Side-chain swaps in a minibinder against a YggT family protein

The target was a YggT family protein from Bacillales.

Target sequence: MGSTILQFGQYIFDVYYWLILIAIFGSWFPQFQSSKVGVWVYKLVEPYLNLFRRFIPPLGAIDFSPIIALFAFRFLRGFALEGLRQSLNMIGA

Starting binder sequence: SPDVKEMYKLLKEQHEEEKELDSAEFKIASTLFEISILKMLGGDNSKELKKAFKKLAKYTKDKIKSIIELAKILKKIEKLEKKDPEAEEIANN

Backbone model:
Amino acid sequence: MGSTILQFGQYIFDVYYWLILIAIFGSWFPQFQSSKVGVWVYKLVEPYLNLFRRFIPPLGAIDFSPIIALFAFRFLRGFALEGLRQSLNMIGA
Amino acid sequence: SPDVKEMYKLLKEQHEEEKELDSAEFKIASTLFEISILKMLGGDNSKELKKAFKKLAKYTKDKIKSIIELAKILKKIEKLEKKDPEAEEIANN
């Protein structure tokens, strides 16, 4: 049954969305950025955020790339989950 | 078949709630953008900044509500899949 794997994929994408949100919110608080939790959050999300930093240079002192990445994540999640659903259908019921 | 009709109803409810979740996520990202702009303009205690943080809290609660509702719908779908193989086939297509 493919629905369990799809549910797990949805869960993983939602956890990653929260990590991105926490990173953006945490960027306003230096204590969080240097904390053990903050370091791990940034370590997990930086690979994704850096994709957008390659195409969206900072505008003055403000890096809007993480916010743009958050907008884009909605579409990427949708495409990835649909691709997963189709792949599971190909493998079988 | 009543089970097939119920499965279509649940799948429709799932789709509608996924749209609500997507809407909440869009509003969260938009509000983070608004907050970033307001902080750039130097208004840390402005009325506008406080309103924006309240909006962020509201939309975050909306996302959580949608996640909870989706979890309920997915459990109903899983239960119906176990009960009726024809419903299971529809859910996996």

All structures and binding effects described here were computed, not measured.

The first candidate carried Leu21Tyr, at a position in the binder's first helix that had no stable contact with the target. Predicted binding was sharply reduced. The tyrosine hydrogen-bonded to target Asp14, but binder Phe26 came away from target Arg74, so accommodating the ring may have cost more than the new bond returned.

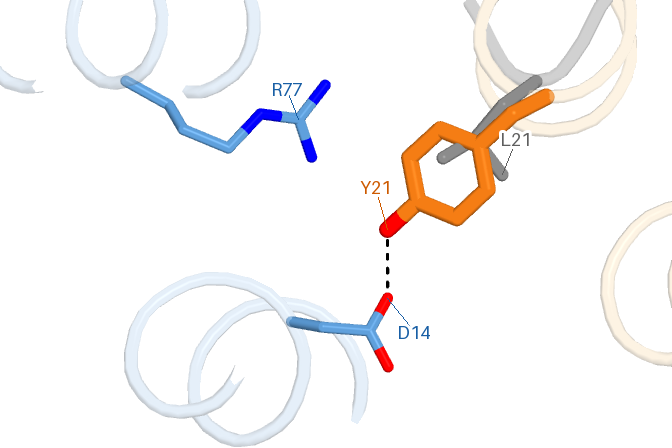
Leu21Tyr near target Asp14 and Arg77, with the old side chain in gray, the new one in orange and target residues in blue. Each close-up shows one of several predicted models, with close polar atoms joined by dashes; the description keeps to bonds found in a majority of the models.

Again from the starting design came Leu21Tyr + Phe33Val. Phe33, also in the first helix, had rested against target Phe64 and Ile67. The modelled interaction became much weaker. No reliable bound arrangement emerged, and although valine probably covered that hydrophobic patch less well, the tyrosine alone had already caused a large drop.

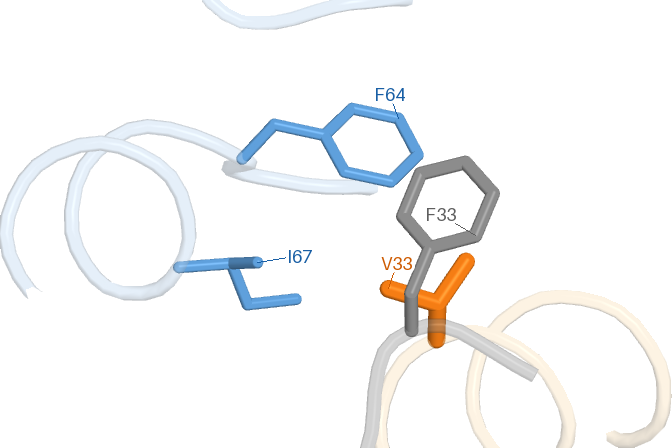
Phe33Val beside target Phe64 and Ile67.

Ile64Leu + Glu78Asn changed the second helix, where Ile64 had touched target Trp18 and Glu78 had no regular partner. Predicted binding improved, and this became the best design so far, with both swaps carried forward. Leu64 still met Trp18, while Asn78 gained a hydrogen bond to target Gln7. That pairing of neutral amides was a plausible reason, though neither swap was tested alone.

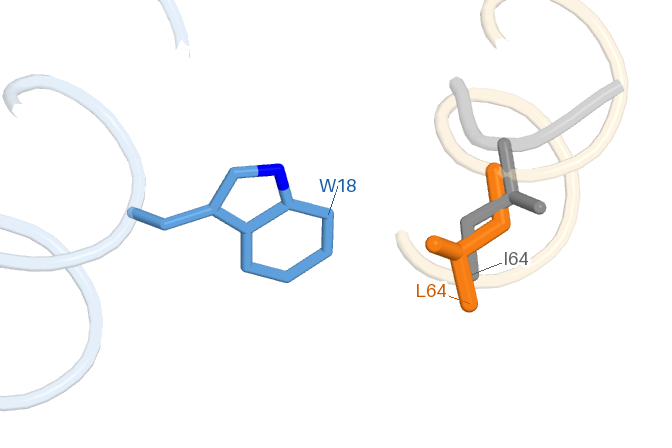
Ile64Leu beside target Trp18.

Next came Ile28Met + Leu56Ile. Binder Ile28 had leaned on target Leu21, and binder Leu56 on target Phe25. Computed binding went down steeply. Met28 kept its partner, but Ile56 lost Phe25, and binder Glu25, Leu32 and Lys63 each gave up some packing. Isoleucine branches closer to the backbone than leucine and may have fitted poorly, although the methionine could also have unsettled its neighbours.

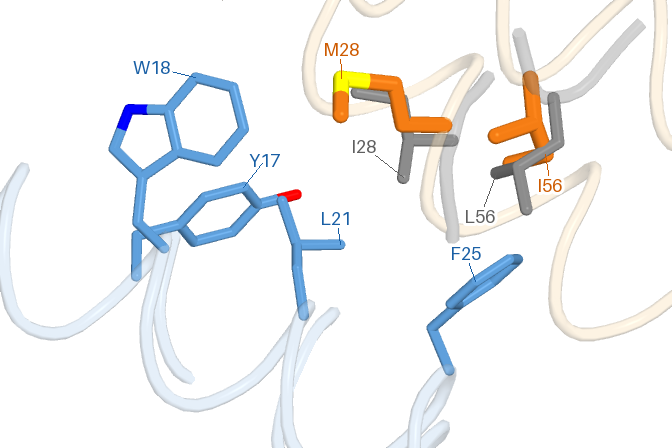
Ile28Met + Leu56Ile with target Tyr17, Trp18, Leu21 and Phe25.

Ser36Glu replaced a small first-helix residue that lay against target Phe64. By the model, this candidate was far less likely to bind, and it could not be placed with confidence. A longer, charged side chain probably had neither room nor a compensating charge on that hydrophobic surface.

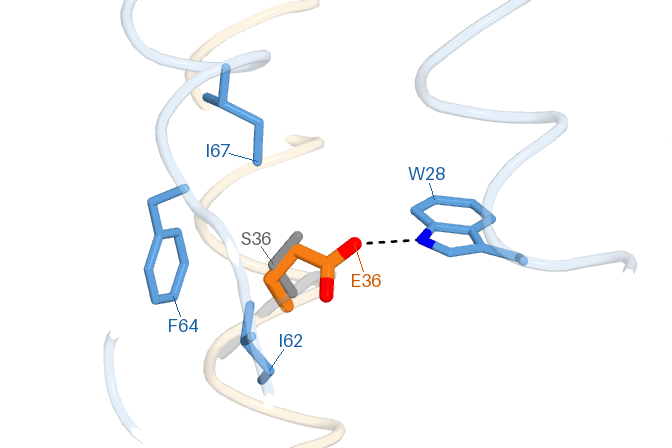
Ser36Glu among target Trp28, Ile62, Phe64 and Ile67.

Leu21Tyr was then applied to the best design so far, where the leucine still lacked a steady partner. The modelled interface deteriorated badly. Tyr21 packed against and hydrogen-bonded to target Asp14 and Arg77, yet the salt bridge from binder Asp22 to target Arg74 disappeared. As before, the ring seemed to win its contacts at the expense of those around Arg74.

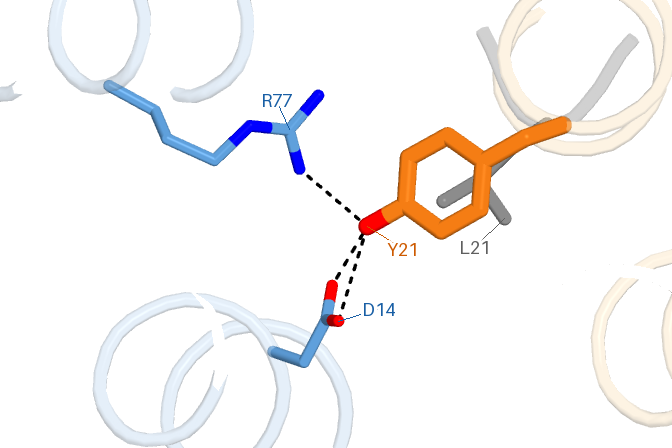
Leu21Tyr with target Asp14 and Arg77.

Lys39Phe + Leu56Trp put aromatic rings where binder Lys39 had lain along target Trp28 and Leu56 had met target Phe25. Predicted binding fell a long way. The complex was too uncertain for contacts to be read. Either ring might have crowded the target's own aromatic side chains, but their effects could not be separated.

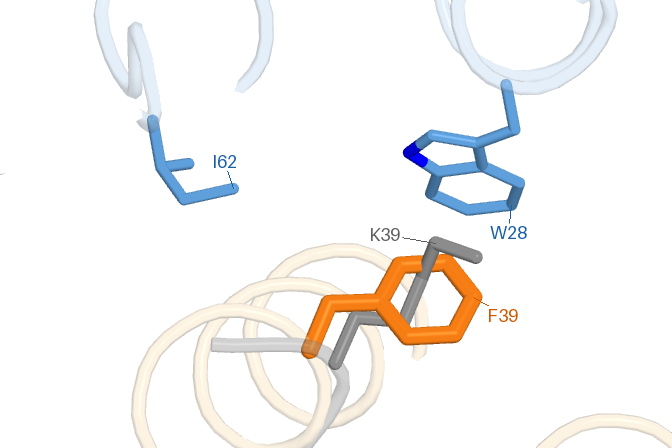
Lys39Phe near target Trp28 and Ile62, with the variant laid onto the earlier design's pose.

Asn92Val altered a residue in the binder's third helix that only grazed target Ser3. The modelled interaction got weaker. Valine made no lasting contact, and its side chain cannot hydrogen-bond, but so marginal a change in contacts did not really explain the result.

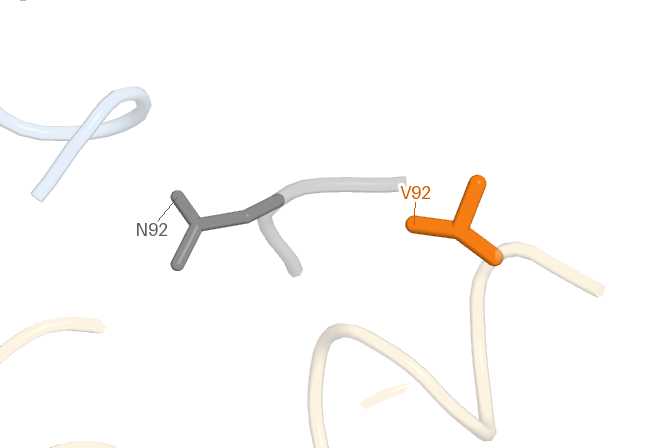
Asn92Val, with the old binder laid onto the new pose and no target residue close enough to draw.

Lys63Phe replaced a second-helix lysine that formed a salt bridge with target Asp14, packed against target Tyr17 and Trp18, and sat near the like charge of target Arg77. Computed binding dropped heavily, leaving no dependable pose. Lysine offers both a hydrocarbon stem for the rings and a positive tip for the acid, a combination that a rigid, neutral ring presumably could not replace.

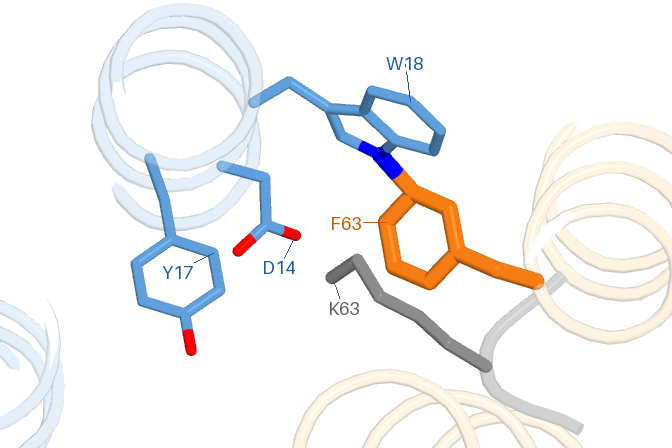
Lys63Phe with target Asp14, Tyr17 and Trp18.

In Ile28Val + Ile67Leu, the outgoing isoleucines had touched target Leu21 and Trp18, respectively. Predicted binding was reduced. Both contacts survived, Leu67 also reached target Asp14, and binder Asn92 bonded to the backbone of target Ser3. However, binder Glu25 slipped off target Arg74 and binder Leu64 off Trp18, suggesting a shifted fit that the extra contacts did not repay.

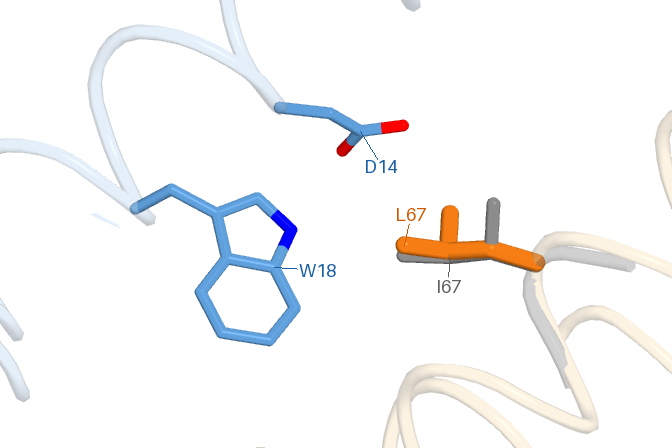
Ile67Leu beside target Asp14 and Trp18.

Leu74Phe enlarged a second-helix residue that had touched only target Gln7. The modelled interaction became much stronger, and the swap was kept in the best design so far. The ring spanned target Gln7, Gln10 and Tyr11, and its broad face probably covered this stretch of helix better than leucine had. Elsewhere, binder Ile67 reached target Asp14 and binder Asn92 hydrogen-bonded to the backbone of target Ser3, while binder Leu64 eased away from target Trp18.

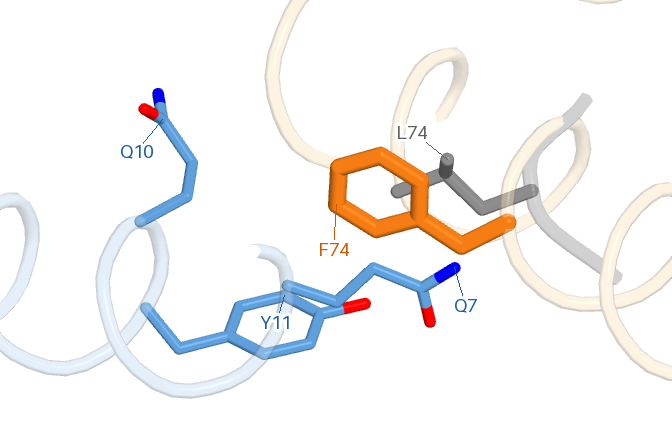
Leu74Phe with target Gln7, Gln10 and Tyr11.

On that background came Leu21Tyr + Ser36Glu. Binder Leu21 had been just brushing target Gln10 and Arg77, and Ser36 still adjoined target Phe64. The model judged the candidate much less likely to bind and gave no trustworthy placement. Each swap had been damaging alone, and Phe74 evidently could not offset the pair.

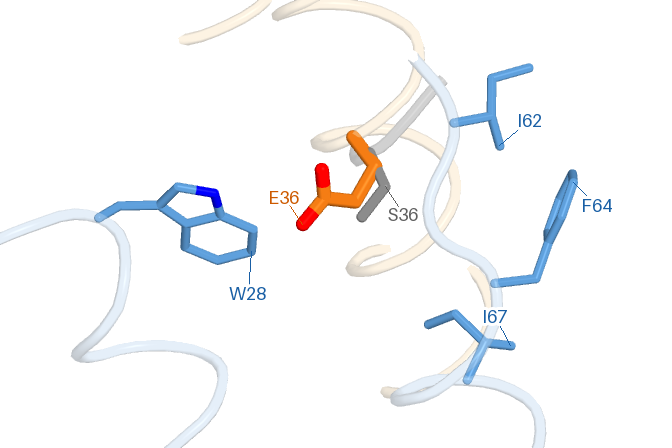
Ser36Glu with target Trp28, Ile62, Phe64 and Ile67.

Ala29Ile + Met40Tyr added bulk along the first helix. Ala29 had nestled against target Leu70 and Phe71, and Met40 against target Ile62 and Phe64. Computed binding went down. Ile29 kept its partners and extended to target Arg74, which binder Phe26 no longer touched, while Tyr40 held Ile62 but traded Phe64 for target Ala61. The larger residues may have displaced useful packing.

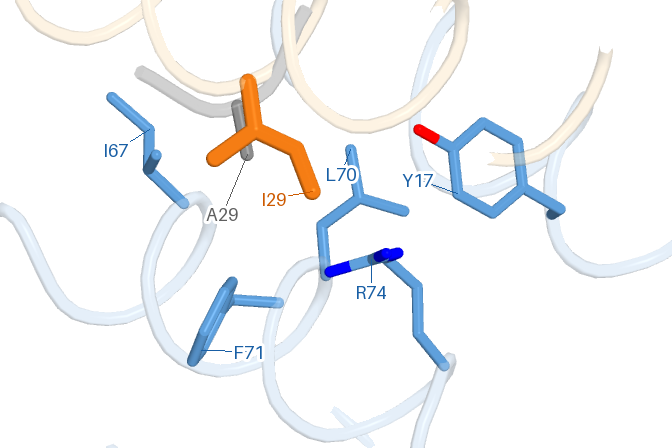
Ala29Ile among target Tyr17, Ile67, Leu70, Phe71 and Arg74.

Phe26Asp put an acid in place of a first-helix ring that had rested on target Phe71 and Arg74. Predicted binding was essentially unchanged, and the swap was not carried forward. Asp26 touched both residues and formed a salt bridge with Arg74. Binder Asp22 gained packing on that arginine as binder Glu25 lost it, and binder Phe33 left target Ile67. The charge pairing may have roughly balanced the lost hydrophobic contact.

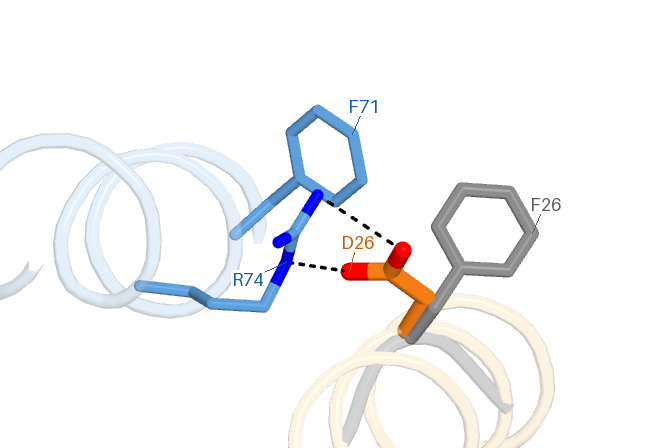
Phe26Asp beside target Phe71 and Arg74.

Glu25Ile + Ser36Ala came next. Binder Glu25 had formed a salt bridge with target Arg77, packed against target Tyr17 and Arg74, and hydrogen-bonded to Tyr17 through its backbone, all while close to the like charge of target Asp14. Ser36 had touched target Phe64. The modelled interface deteriorated severely, and no clear pose remained. Loss of the salt bridge was a likely cause, though removing the serine hydroxyl could have contributed.

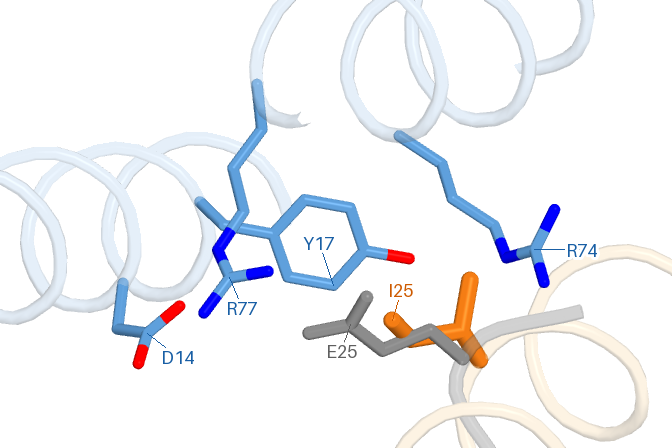
Glu25Ile with target Asp14, Tyr17, Arg74 and Arg77.

Phe53Ile + Asn78Tyr changed the second helix, where Phe53 had met target Trp28 and Asn78 had hydrogen-bonded to target Gln7. Predicted binding was greatly reduced. Ile53 had no consistent partner, and Tyr78 merely skimmed target Thr4. Binder Ile67 picked up target Trp18, but binder Phe74 lost target Gln10 and Tyr11, so the helix appeared to loosen at both ends.

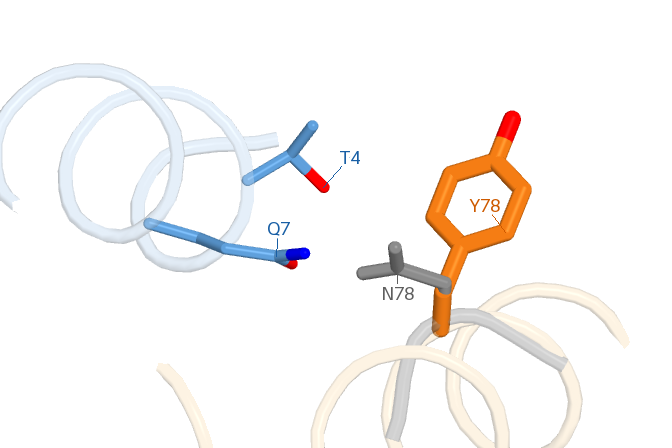
Asn78Tyr near target Thr4 and Gln7.

Glu25Leu + Ile35Leu replaced the glutamate that engaged target Tyr17, Arg74 and Arg77, along with a first-helix isoleucine lying on target Trp28. Computed binding plunged, and the binder's position became uncertain. A second hydrophobic replacement faring this way strengthened the case for an acid at position 25, although once more another swap accompanied it.

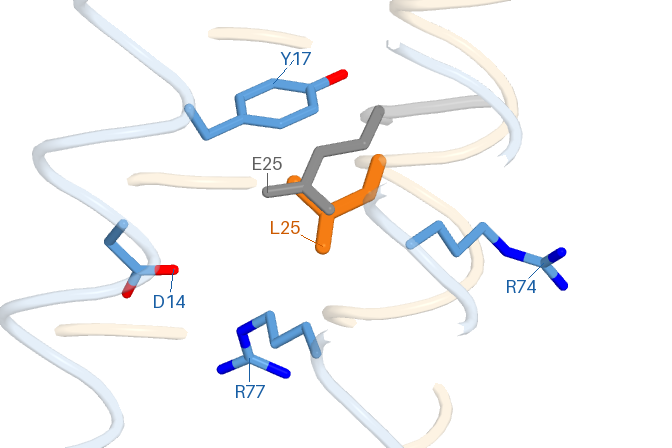
Glu25Leu with target Asp14, Tyr17, Arg74 and Arg77.

Leu64Lys introduced a charge at a binder position that by now had only glancing contact with target Trp18. The modelled interaction stayed about the same, and leucine was retained. The lysine found no steady partner, suggesting that this position lay at the rim of the interface and contributed little.

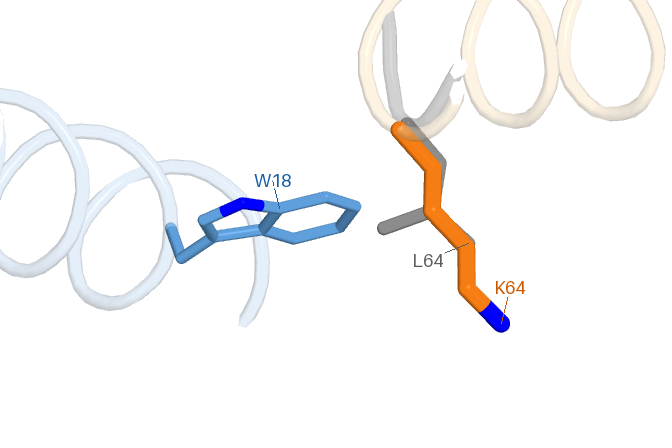
Leu64Lys beside target Trp18.

In Ile37Phe + Phe74Thr, binder Ile37 had packed against target Phe64, and Phe74 had covered target Gln7, Gln10 and Tyr11. The modelled interaction got far weaker. Phe37 hardly reached Phe64, and Thr74 kept only Gln7. The hydrogen bonds from binder Glu81 and Asn92 to target Ser3 vanished, as did the packing of binder Glu25 on target Arg74. This fitted a need for a broad side chain at position 74, though Phe37 may have shared the blame.

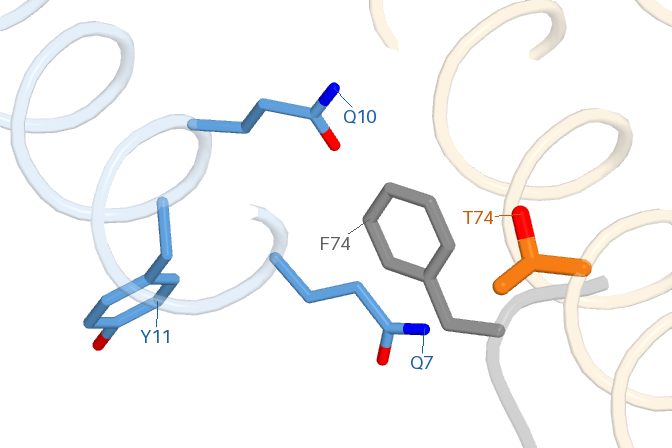
Phe74Thr with target Gln7, Gln10 and Tyr11.

The best design overall carried Ile64Leu + Leu74Phe + Glu78Asn. Its predicted binding was greatly improved over the start, and its interface was modelled with confidence.

Final binder sequence: SPDVKEMYKLLKEQHEEEKELDSAEFKIASTLFEISILKMLGGDNSKELKKAFKKLAKYTKDKLKSIIELAKIFKKINKLEKKDPEAEEIANN

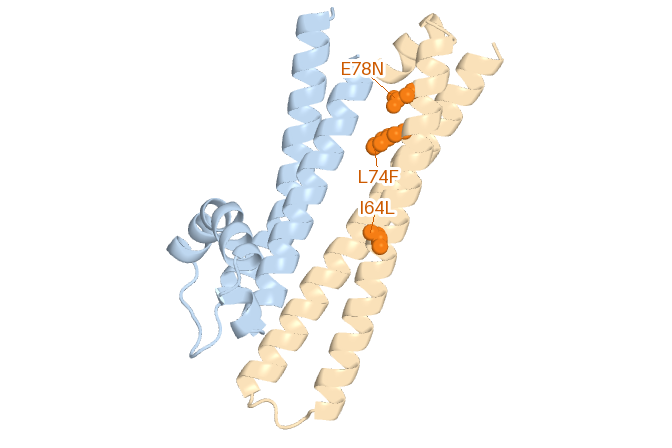
The whole final complex, with the target in pale blue, the binder in pale orange and side chains that differ from the start as orange spheres.

Against this target, the predictions favored closely fitted hydrophobic packing beside a cluster of paired charges. Binder Ile28, Ala29, Leu32 and Phe33 covered target Leu21, Ile24, Ile67, Leu70 and Phe71. Binder Ile35, Lys39 and Phe53 gathered around target Trp28, Leu56 met target Phe25, and a small Ser36 joined Ile37 and Met40 at target Phe64. For the charged cluster, the model favored acids at binder positions 22 and 25, facing target Arg74 and Arg77, and lysine at 63, facing target Asp14. The clearest predicted gain came from an aromatic ring at binder position 74, with polar residues at 78, 81 and 92 supplying hydrogen bonds to target Gln7 and Ser3.

The predictions tolerated aspartate at binder position 26 and lysine at 64. They disfavored tyrosine at 21, glutamate at 36, phenylalanine at 63 and, less strongly, valine at 92. On the evidence of paired swaps only, they also argued against a hydrophobic residue at 25 and against enlarging or reshaping side chains already seated on the target's hydrophobic surface.